The target is a DUF7147 domain-containing protein, with the sequence: MKQTFIPLGTGLSDLFEFEQLMKYNHERVHCLLFLHTTLEAEPKTSCILIMHPAQDKFQAMYSIFECIKYPYHGQSKKYDMLKNWAHQYNIDIVEHEIKSKQHFYEDELYYQYLTGVLRLQRIIPPMY

The starting design is a 64-residue minibinder: MTEYELDKLFEVIIELYDILEERGASPEALEEFEERFQDFFAEYIDEDPQPVIDFLEEVFEELA

Folding the sequences together gives this model.
């Protein structure tokens, strides 16, 4: 199984594109994952729409990385919008914490780490 | 750490986690295993995987 992160932009229009993915693909969505990064001085949340595996053992993971205010204080507009959209389209929500000091400049290794953690937690299928 | 080394590291971690679960480790113990892995890994991502493996084997023995 090959899991691939497909990053989107971090602007407001990219959030609405994310909603459109949910709206038109909800039957093929495995879950909406919130990844909470906890090691940074300014904690951030990423949002990942995990699709069911495709025919050729490919699993798309549409991603908005680290542009959502961590819901530490109980309110984050982007977080609340995404949760409400998932509820509206009957998409399961999964939340998980990631502890990392590495920045995304070295994306390949960090994506591989994230994939490993998600496999460990059974959020996505194992390597095989 | 290289891509290959990280793949091998996760093979070991997943095997240890699966053994803990098969032996009836509580959800809290499984959560502690991952948390201790992530805390320790954050210090060694640019280095050799062997210290991470050695540490996790110790954690496994504590939780098993």
């Amino acid at each position: 199984m090959k899991q691939t992160f497909i990053p989107l932009g971090t602007g407001l229009s990219d959030l609405f594109e994310f909603e459109q993915l949910m709206k038109y693909n909800h039957e093929r969505v495995h879950c909406l994952l919130f990844l909470h990064t906890t090691l940074e001085a300014e904690p951030k949340t990423s949002c990942i729409l995990i699709m069911h595996p495709a025919q050729d053992k490919f699993q798309a993971m549409y991603s908005i990385f680290e542009c959502i205010k961590y819901p530490y204080h109980g309110q984050s507009k982007k977080y609340d919008m995404l949760k409400n959209w998932a509820h509206q389209y009957n998409i399961d929500i999964v939340e998980h914490e990631i502890k990392s000091k590495q920045h995304f400049y070295e994306d390949e290794l960090y994506y591989q780490y994230l994939t490993g953690v998600l496999r460990l937690q059974r959020i996505i299928p194992p390597m095989y | 750490m290289t891509e290959y080394e990280l793949d091998k590291l996760f093979e070991v971690i997943i095997e240890l986690y699966d053994i803990l679960e098969e032996r009836g480790a509580s959800p809290e113990a499984l959560e502690e295993f991952e948390e201790r892995f992530q805390d320790f890994f954050a210090e060694y991502i640019d280095e050799d995987p062997q210290p991470v493996i050695d540490f996790l084997e110790e954690v496994f023995e504590e939780l098993a």

All structures and effects here come from a computational model and its rating of the interface, not from measurement.

## Step 1: L6I/E35P/E43V

L6I/E35P/E43V is predicted to impair binding severely, so the starting sequence remains the working design. Beforehand, binder L6 in helix 1 rests against target L109, Q112 and Y113. In binder helix 2, E35 forms a salt bridge with target K99, and E43 grazes target K101. The variant cannot be placed reliably on the target. Proline may disrupt helix 2, but its effect is not isolated.

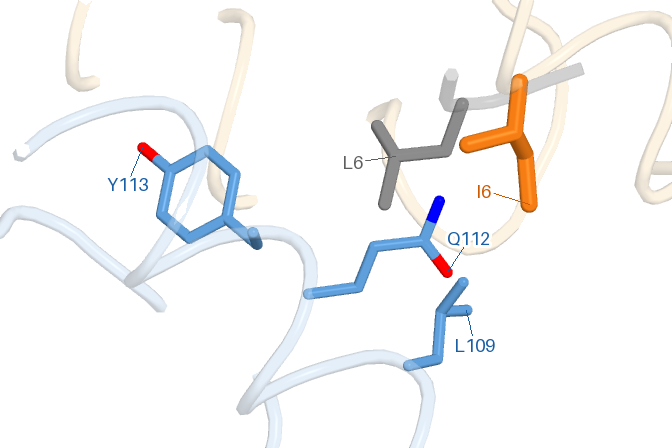
L6I overlaid on the earlier design's pose, with the old side chain gray, the new one orange, and target L109, Q112 and Y113 blue. Dashes in these pictures mark polar contacts in a single prediction; the discussion ignores those that don't recur across predictions.

## Step 2: I14N/E35S/E57Y

I14N/E35S/E57Y is expected to enhance affinity and becomes the working design. Binder S35 replaces the salt bridge to target K99 with hydrogen bonds, one involving backbone. N14 largely gives up the contact that I14 makes with target L120. Binder E34 also leaves L120, while binder F37 settles against target V117 and L120. Position 57, in helix 3, has no stable target contact either way. The new hydrogen bonds or the shifted packing could explain the gain.

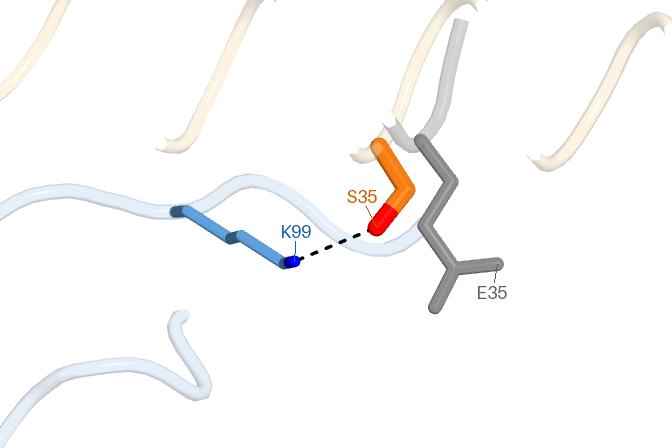
E35S beside target K99.

## Step 3: E3K/P49A

With E3K/P49A, predicted binding is improved, and both changes are carried forward. In binder helix 1, K3 retains the backbone hydrogen bond to target Q112 and now lies against target E108. Lysine plausibly suits this acidic neighbor better than glutamate does. Position 49, in helix 3, makes no lasting target contact, though an indirect effect is possible. The gain comes despite binder F37 losing its packing with target V117 and L120.

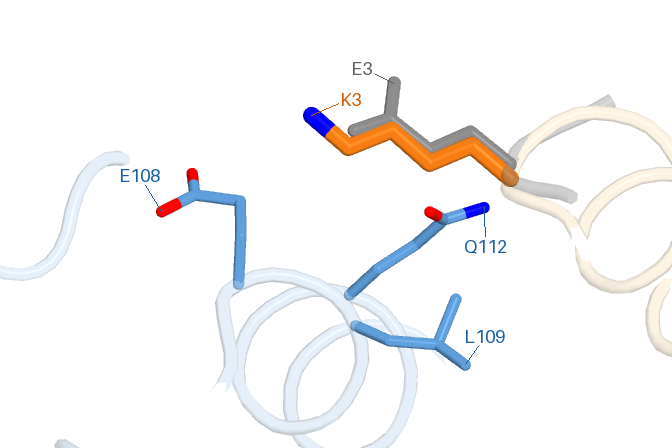
E3K with target E108, L109 and Q112.

## Step 4: I13D/E21L

I13D/E21L is predicted to be highly damaging and is dropped. In helix 1 of the working design, I13 contacts target L120, and E21 pairs with target R122. The model finds no dependable arrangement for the variant. Both changes are chemically suspect: aspartate brings charge to a hydrophobic contact, and leucine cannot form a salt bridge.

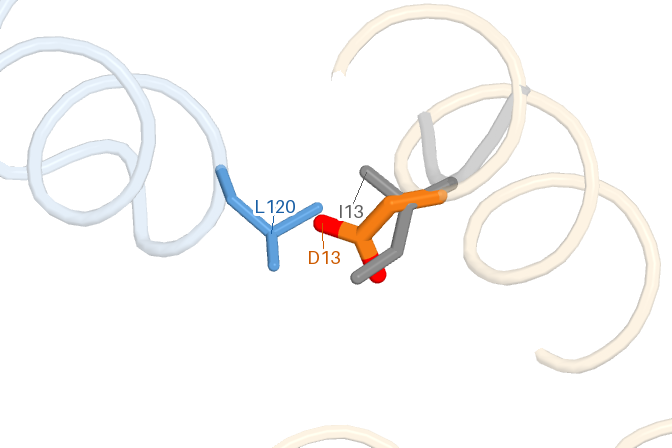
I13D overlaid on the earlier design's pose, near target L120.

## Step 5: K3Y/I13R/F41L

K3Y/I13R/F41L is expected to reduce affinity sharply, and the working design stands. Before the changes, binder K3 meets target E108 and Q112, binder I13 meets target L120, and F41 in binder helix 2 lies against target Y110 and Y113. The new contacts are too uncertain to describe. Another charged residue at position 13 is a possible cause, as is removing the aromatic ring at 41.

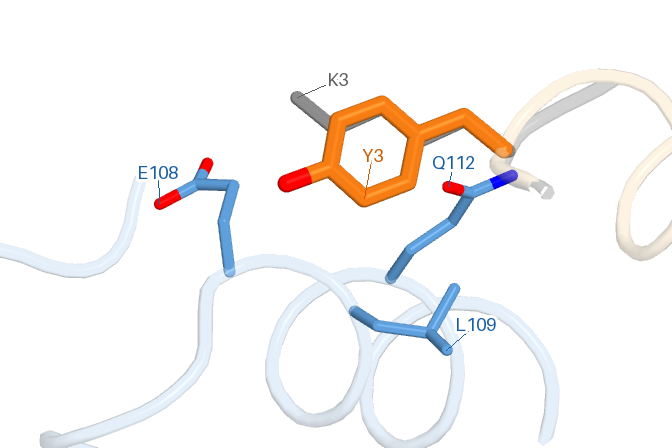
K3Y with target E108, L109 and Q112.

## Step 6: L6I/N14R

L6I/N14R is predicted to impair binding and is not kept. Binder I6 still reaches target L109 and Q112, but both it and binder F37 lose target Y113. Binder R14 makes more contact than N14, packing against target L120 and hydrogen bonding to the backbone of target R119 and L120. However, it sits near target R122, while binder D46 approaches target D107. Repulsion within these like-charged pairs, together with the altered packing, may outweigh the added bonds.

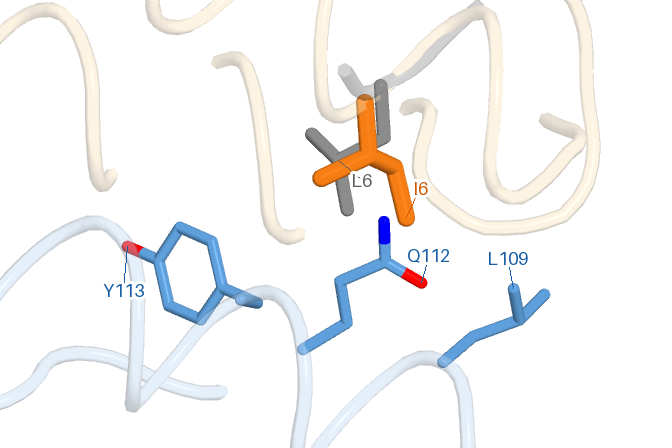
L6I among target L109, Q112 and Y113.

## Step 7: F10L/E34R

After F10L/E34R, predicted binding is greatly reduced, so the pair is discarded. Binder F10, in helix 1, normally covers target Y113, G116 and V117. Binder E34, in helix 2, hydrogen bonds to target H96 and Q121. No trustworthy complex emerges for the variant. Leucine may cover the patch less well than a flat ring, and arginine reverses the charge at a polar site.

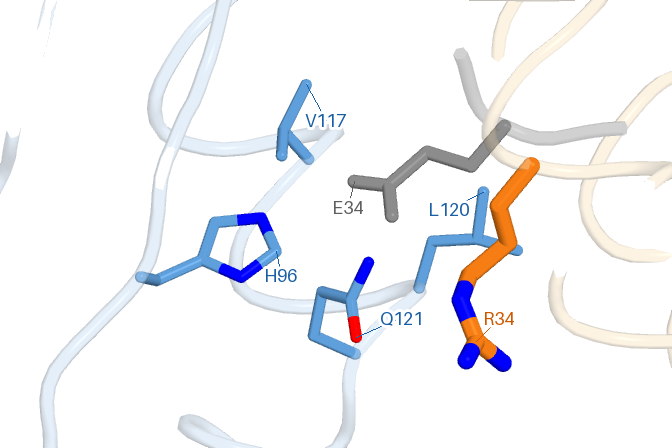
E34R with target H96, V117, L120 and Q121.

## Step 8: I13L/A42L

I13L/A42L is predicted to be advantageous, and both changes enter the working design. Binder L13 preserves the hydrophobic contact with target L120. In binder helix 2, A42 only brushes target K101, whereas L42 reaches target K99, S100 and F104. Binder Y17 also gains a hydrogen bond to target Q121, and binder E34 and Q38 gain packing against target L120 and Y113, respectively. Filling the space beside F104 is a likely benefit, although neither change is tested alone.

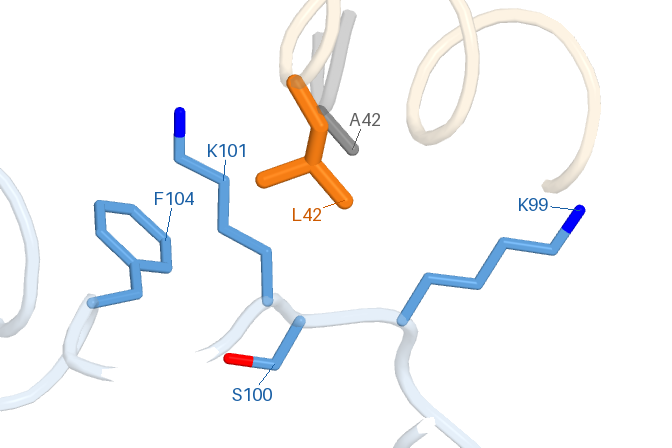
A42L with target K99, S100, K101 and F104.

## Step 9: T2Y/F10M

T2Y/F10M is expected to reduce affinity substantially and is set aside. Binder loop position 2 loses its faint contact with target L109. M10 only skims the target surface around Y113 and G116, where F10 sits firmly. Nearby, binder K3 and D7 lose their hydrogen bonds to target Q112, and binder L6 leaves target L109. This suggests that the rigid ring helps seat the beginning of helix 1 in a way that flexible methionine cannot.

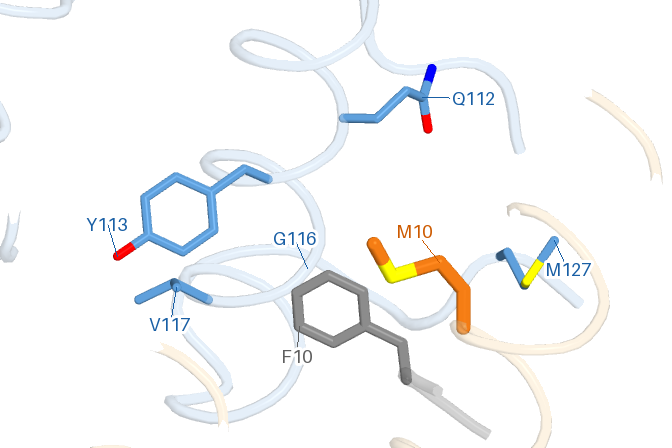
F10M with target Q112, Y113, G116, V117 and M127.

## Step 10: D7E/E34V

D7E/E34V is predicted to be tolerated, with binding about unchanged, and the working design stays as it is. In binder helix 1, the longer E7 loses the hydrogen bond to target Q112. V34 keeps contact with target L120 but gives up the hydrogen bonds to target H96 and Q121. The bond from binder Y17 to Q121 also disappears. These polar contacts appear dispensable here, unless the two changes offset each other.

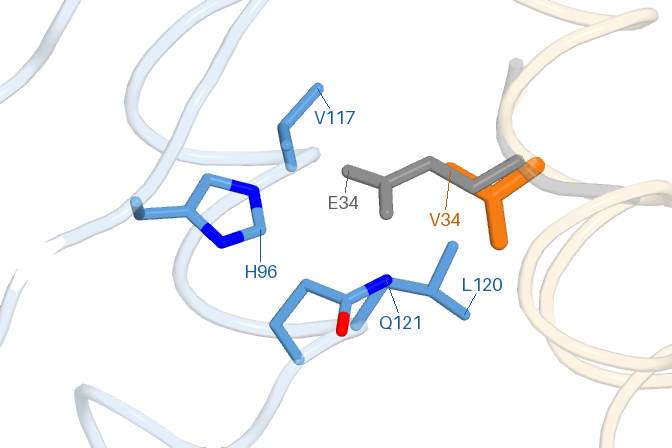
E34V with target H96, V117, L120 and Q121.

## Step 11: F10Y/F41M

F10Y/F41M is predicted to impair binding strongly, and neither change is retained. Binder Y10 hydrogen bonds to the backbone of target Q112 and still meets target G116, but loses the packing with target Y113 and V117. Binder M41 keeps target Y113 but loses F104. Binder K3, L6 and D7 shed the same contacts as in step 9. The added hydroxyl may draw the ring off its hydrophobic patch, though the missing ring at 41 could matter too.

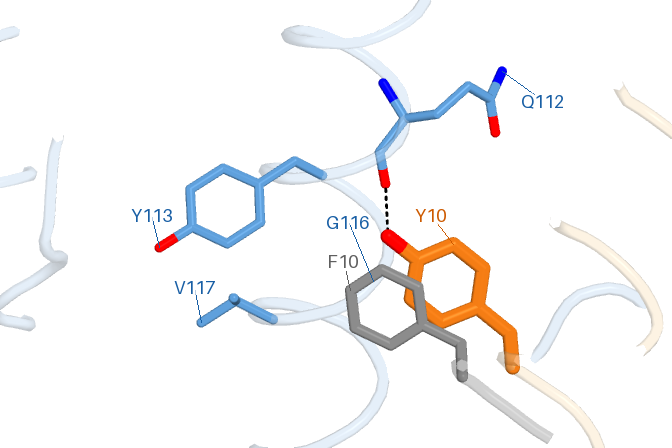
F10Y with target Q112, Y113, G116 and V117.

## Step 12: L6Y/N14D/D18E

With L6Y/N14D/D18E, predicted binding is much reduced, and the variant is dropped. Binder Y6 gains a hydrogen bond to the backbone of target Q112 but leaves target L109, while binder K3 and D7 lose their bonds to Q112. Tyrosine may be too bulky here. Further along helix 1, D14 remains marginal to target L120, and E18 loses the salt bridge that D18 makes with target R122. Preserving a charge does not guarantee preserving its interaction.

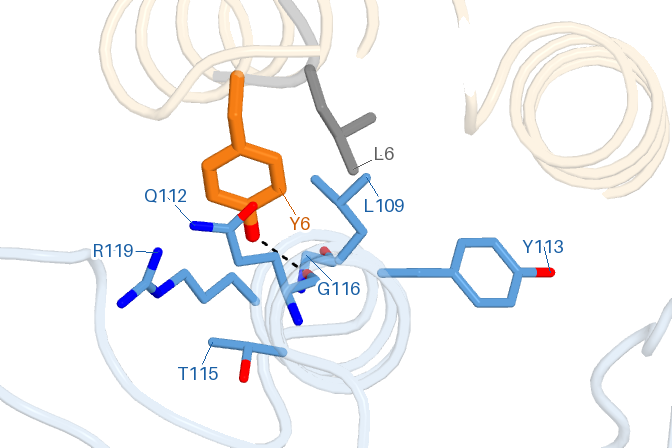
L6Y with target L109, Q112, Y113, T115, G116 and R119.

## Step 13: L6G/F37M

L6G/F37M is predicted to be very damaging, leaving the working design in place. Glycine removes the binder side chain that fits against target L109 and Q112, and it generally destabilizes helices. In binder helix 2, M37 loses the contact of F37 with target Y113 and merely grazes target V117. Loss of hydrophobic packing from both helices is a reasonable explanation.

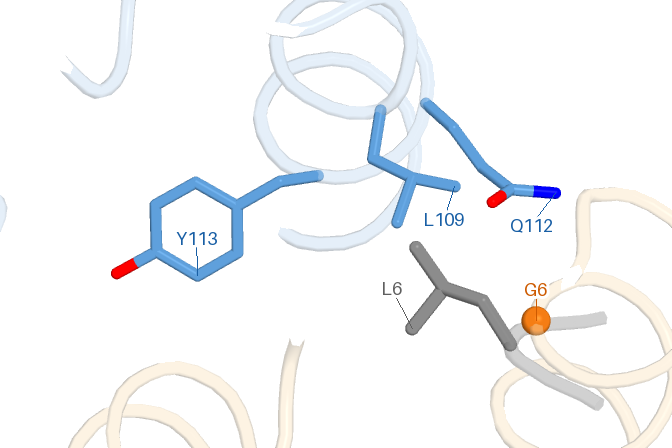
L6G with target L109, Q112 and Y113.

## Step 14: N14Q/L42D

N14Q/L42D is expected to reduce affinity greatly and is not carried forward. Binder Q14 makes fuller contact with target L120 than N14 does. Binder D42 lies against target S100 and K101, hydrogen bonding to the latter's backbone, but abandons target K99 and F104. Binder Q38 also loses its packing with target Y113. The new hydrogen bond probably cannot repay the lost nonpolar contact and the cost of drawing a carboxylate out of water.

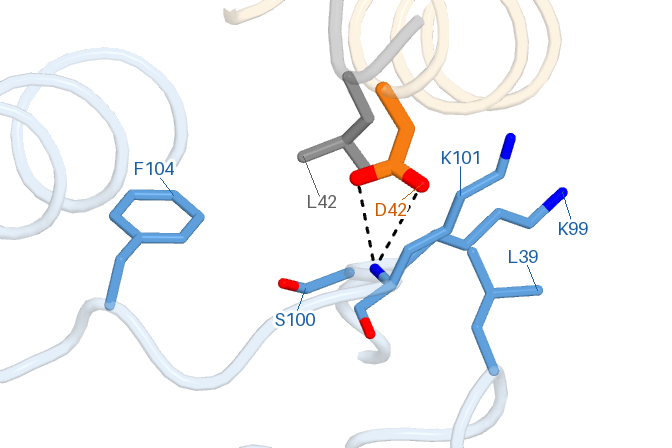
L42D with target residues L39, K99, S100, K101 and F104.

## Step 15: K3D/D39P/L42K

K3D/D39P/L42K is predicted to impair binding drastically, and all three changes are discarded. The model cannot settle on a bound position, so only the old contacts offer clues. Binder D3 would put negative charge beside target E108. P39 removes the salt bridge from binder D39 to target K99 and may distort helix 2. Binder K42 would bring positive charge to the site beside target F104 and K99.

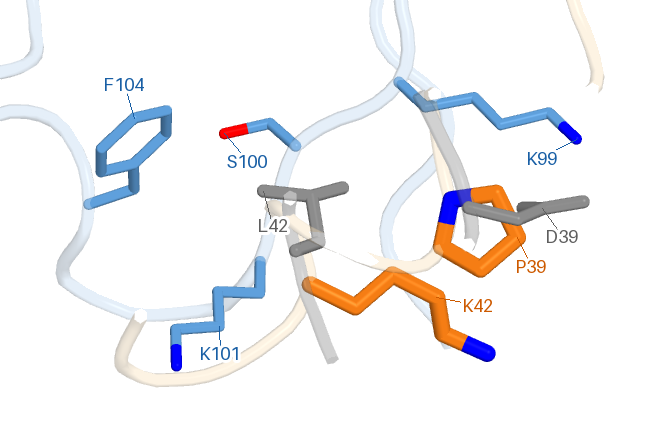
L42K and D39P overlaid on the earlier design's pose, with target K99, S100, K101 and F104.

## Step 16: E34R/F41W

For E34R/F41W, predicted binding is sharply reduced, so the working design is retained. Binder R34 keeps contact with target L120 and Q121 but loses the hydrogen bond to target H96. Binder W41 keeps target Y113 but loses F104. Since step 10 tolerates losing the H96 bond, that loss alone is an unlikely cause. Arginine's charge or size, or a poor fit of the larger tryptophan ring, is more plausible.

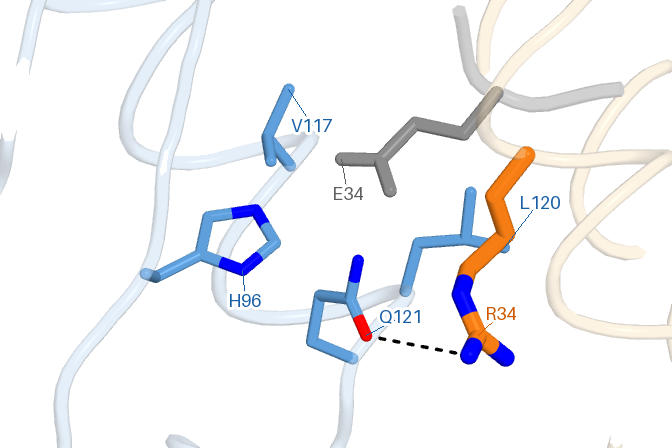
E34R beside target H96, V117, L120 and Q121.

## Step 17: L6N/Q38V

L6N/Q38V is predicted to be severely damaging and is not adopted. In the working design, L6 meets target L109 and Q112. Binder Q38, in helix 2, lies against target I98, K99 and Y113 and hydrogen bonds to the K99 backbone. The variant's placement is unreliable. Asparagine may be too polar for position 6, while valine lacks both glutamine's reach and its hydrogen-bonding amide.

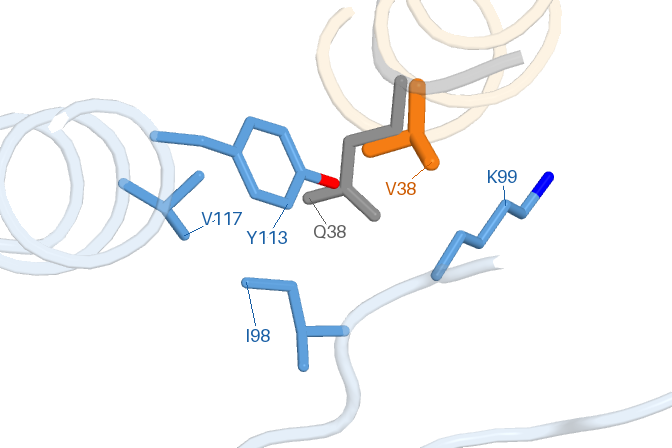
Q38V overlaid on the earlier design's pose, with target I98, K99, Y113 and V117.

## What the predictions favor

The best design overall comes from step 8. It carries E3K/I13L/I14N/E35S/A42L/P49A/E57Y and is predicted to bind far better than the start, with a confidently modelled interface.

Its sequence is: MTKYELDKLFEVLNELYDILEERGASPEALEEFESRFQDFFLEYIDEDAQPVIDFLYEVFEELA

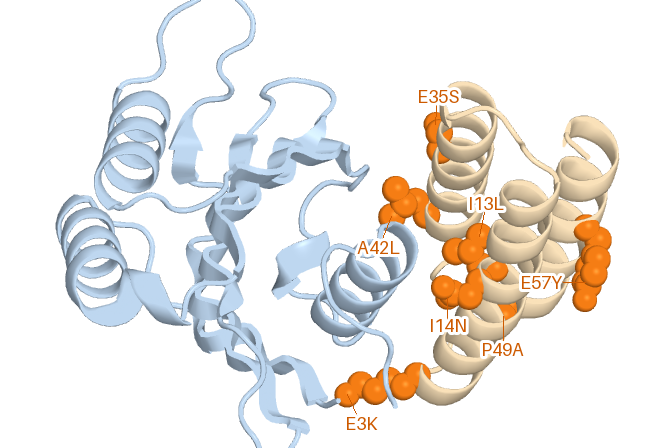
The final complex, with the target pale blue, the binder pale orange, and side chains that differ from the start as orange spheres.

The predictions favor a binder whose first two helices present a hydrophobic face to target F104, L109, Y113, G116, V117 and L120. Because every step combines changes, preferences at single positions are inferences. On binder helix 1, they are leucine at 6 against target L109, phenylalanine at 10 over target Y113, G116 and V117, and leucine or isoleucine at 13 against target L120. On binder helix 2, they are phenylalanines at 37 and 41 beside target Y113, and leucine at 42 beside target F104.

Around this face, the favored polar residues complement their neighbors. Binder K3 sits by target E108, binder D18 and E21 pair with target R122, and binder S35, Q38 and D39 engage target K99. Binder positions 7 and 34 seem more permissive, accepting glutamate and valine together.

The predictions disfavor variants that replace binder L6, F10 or F41, even with similar residues. They also disfavor those with charge at 13 or 42, arginine at 14 or 34, or proline within helix 2. Against this target, an added hydrogen bond is generally not expected to make up for lost packing at the center of the interface.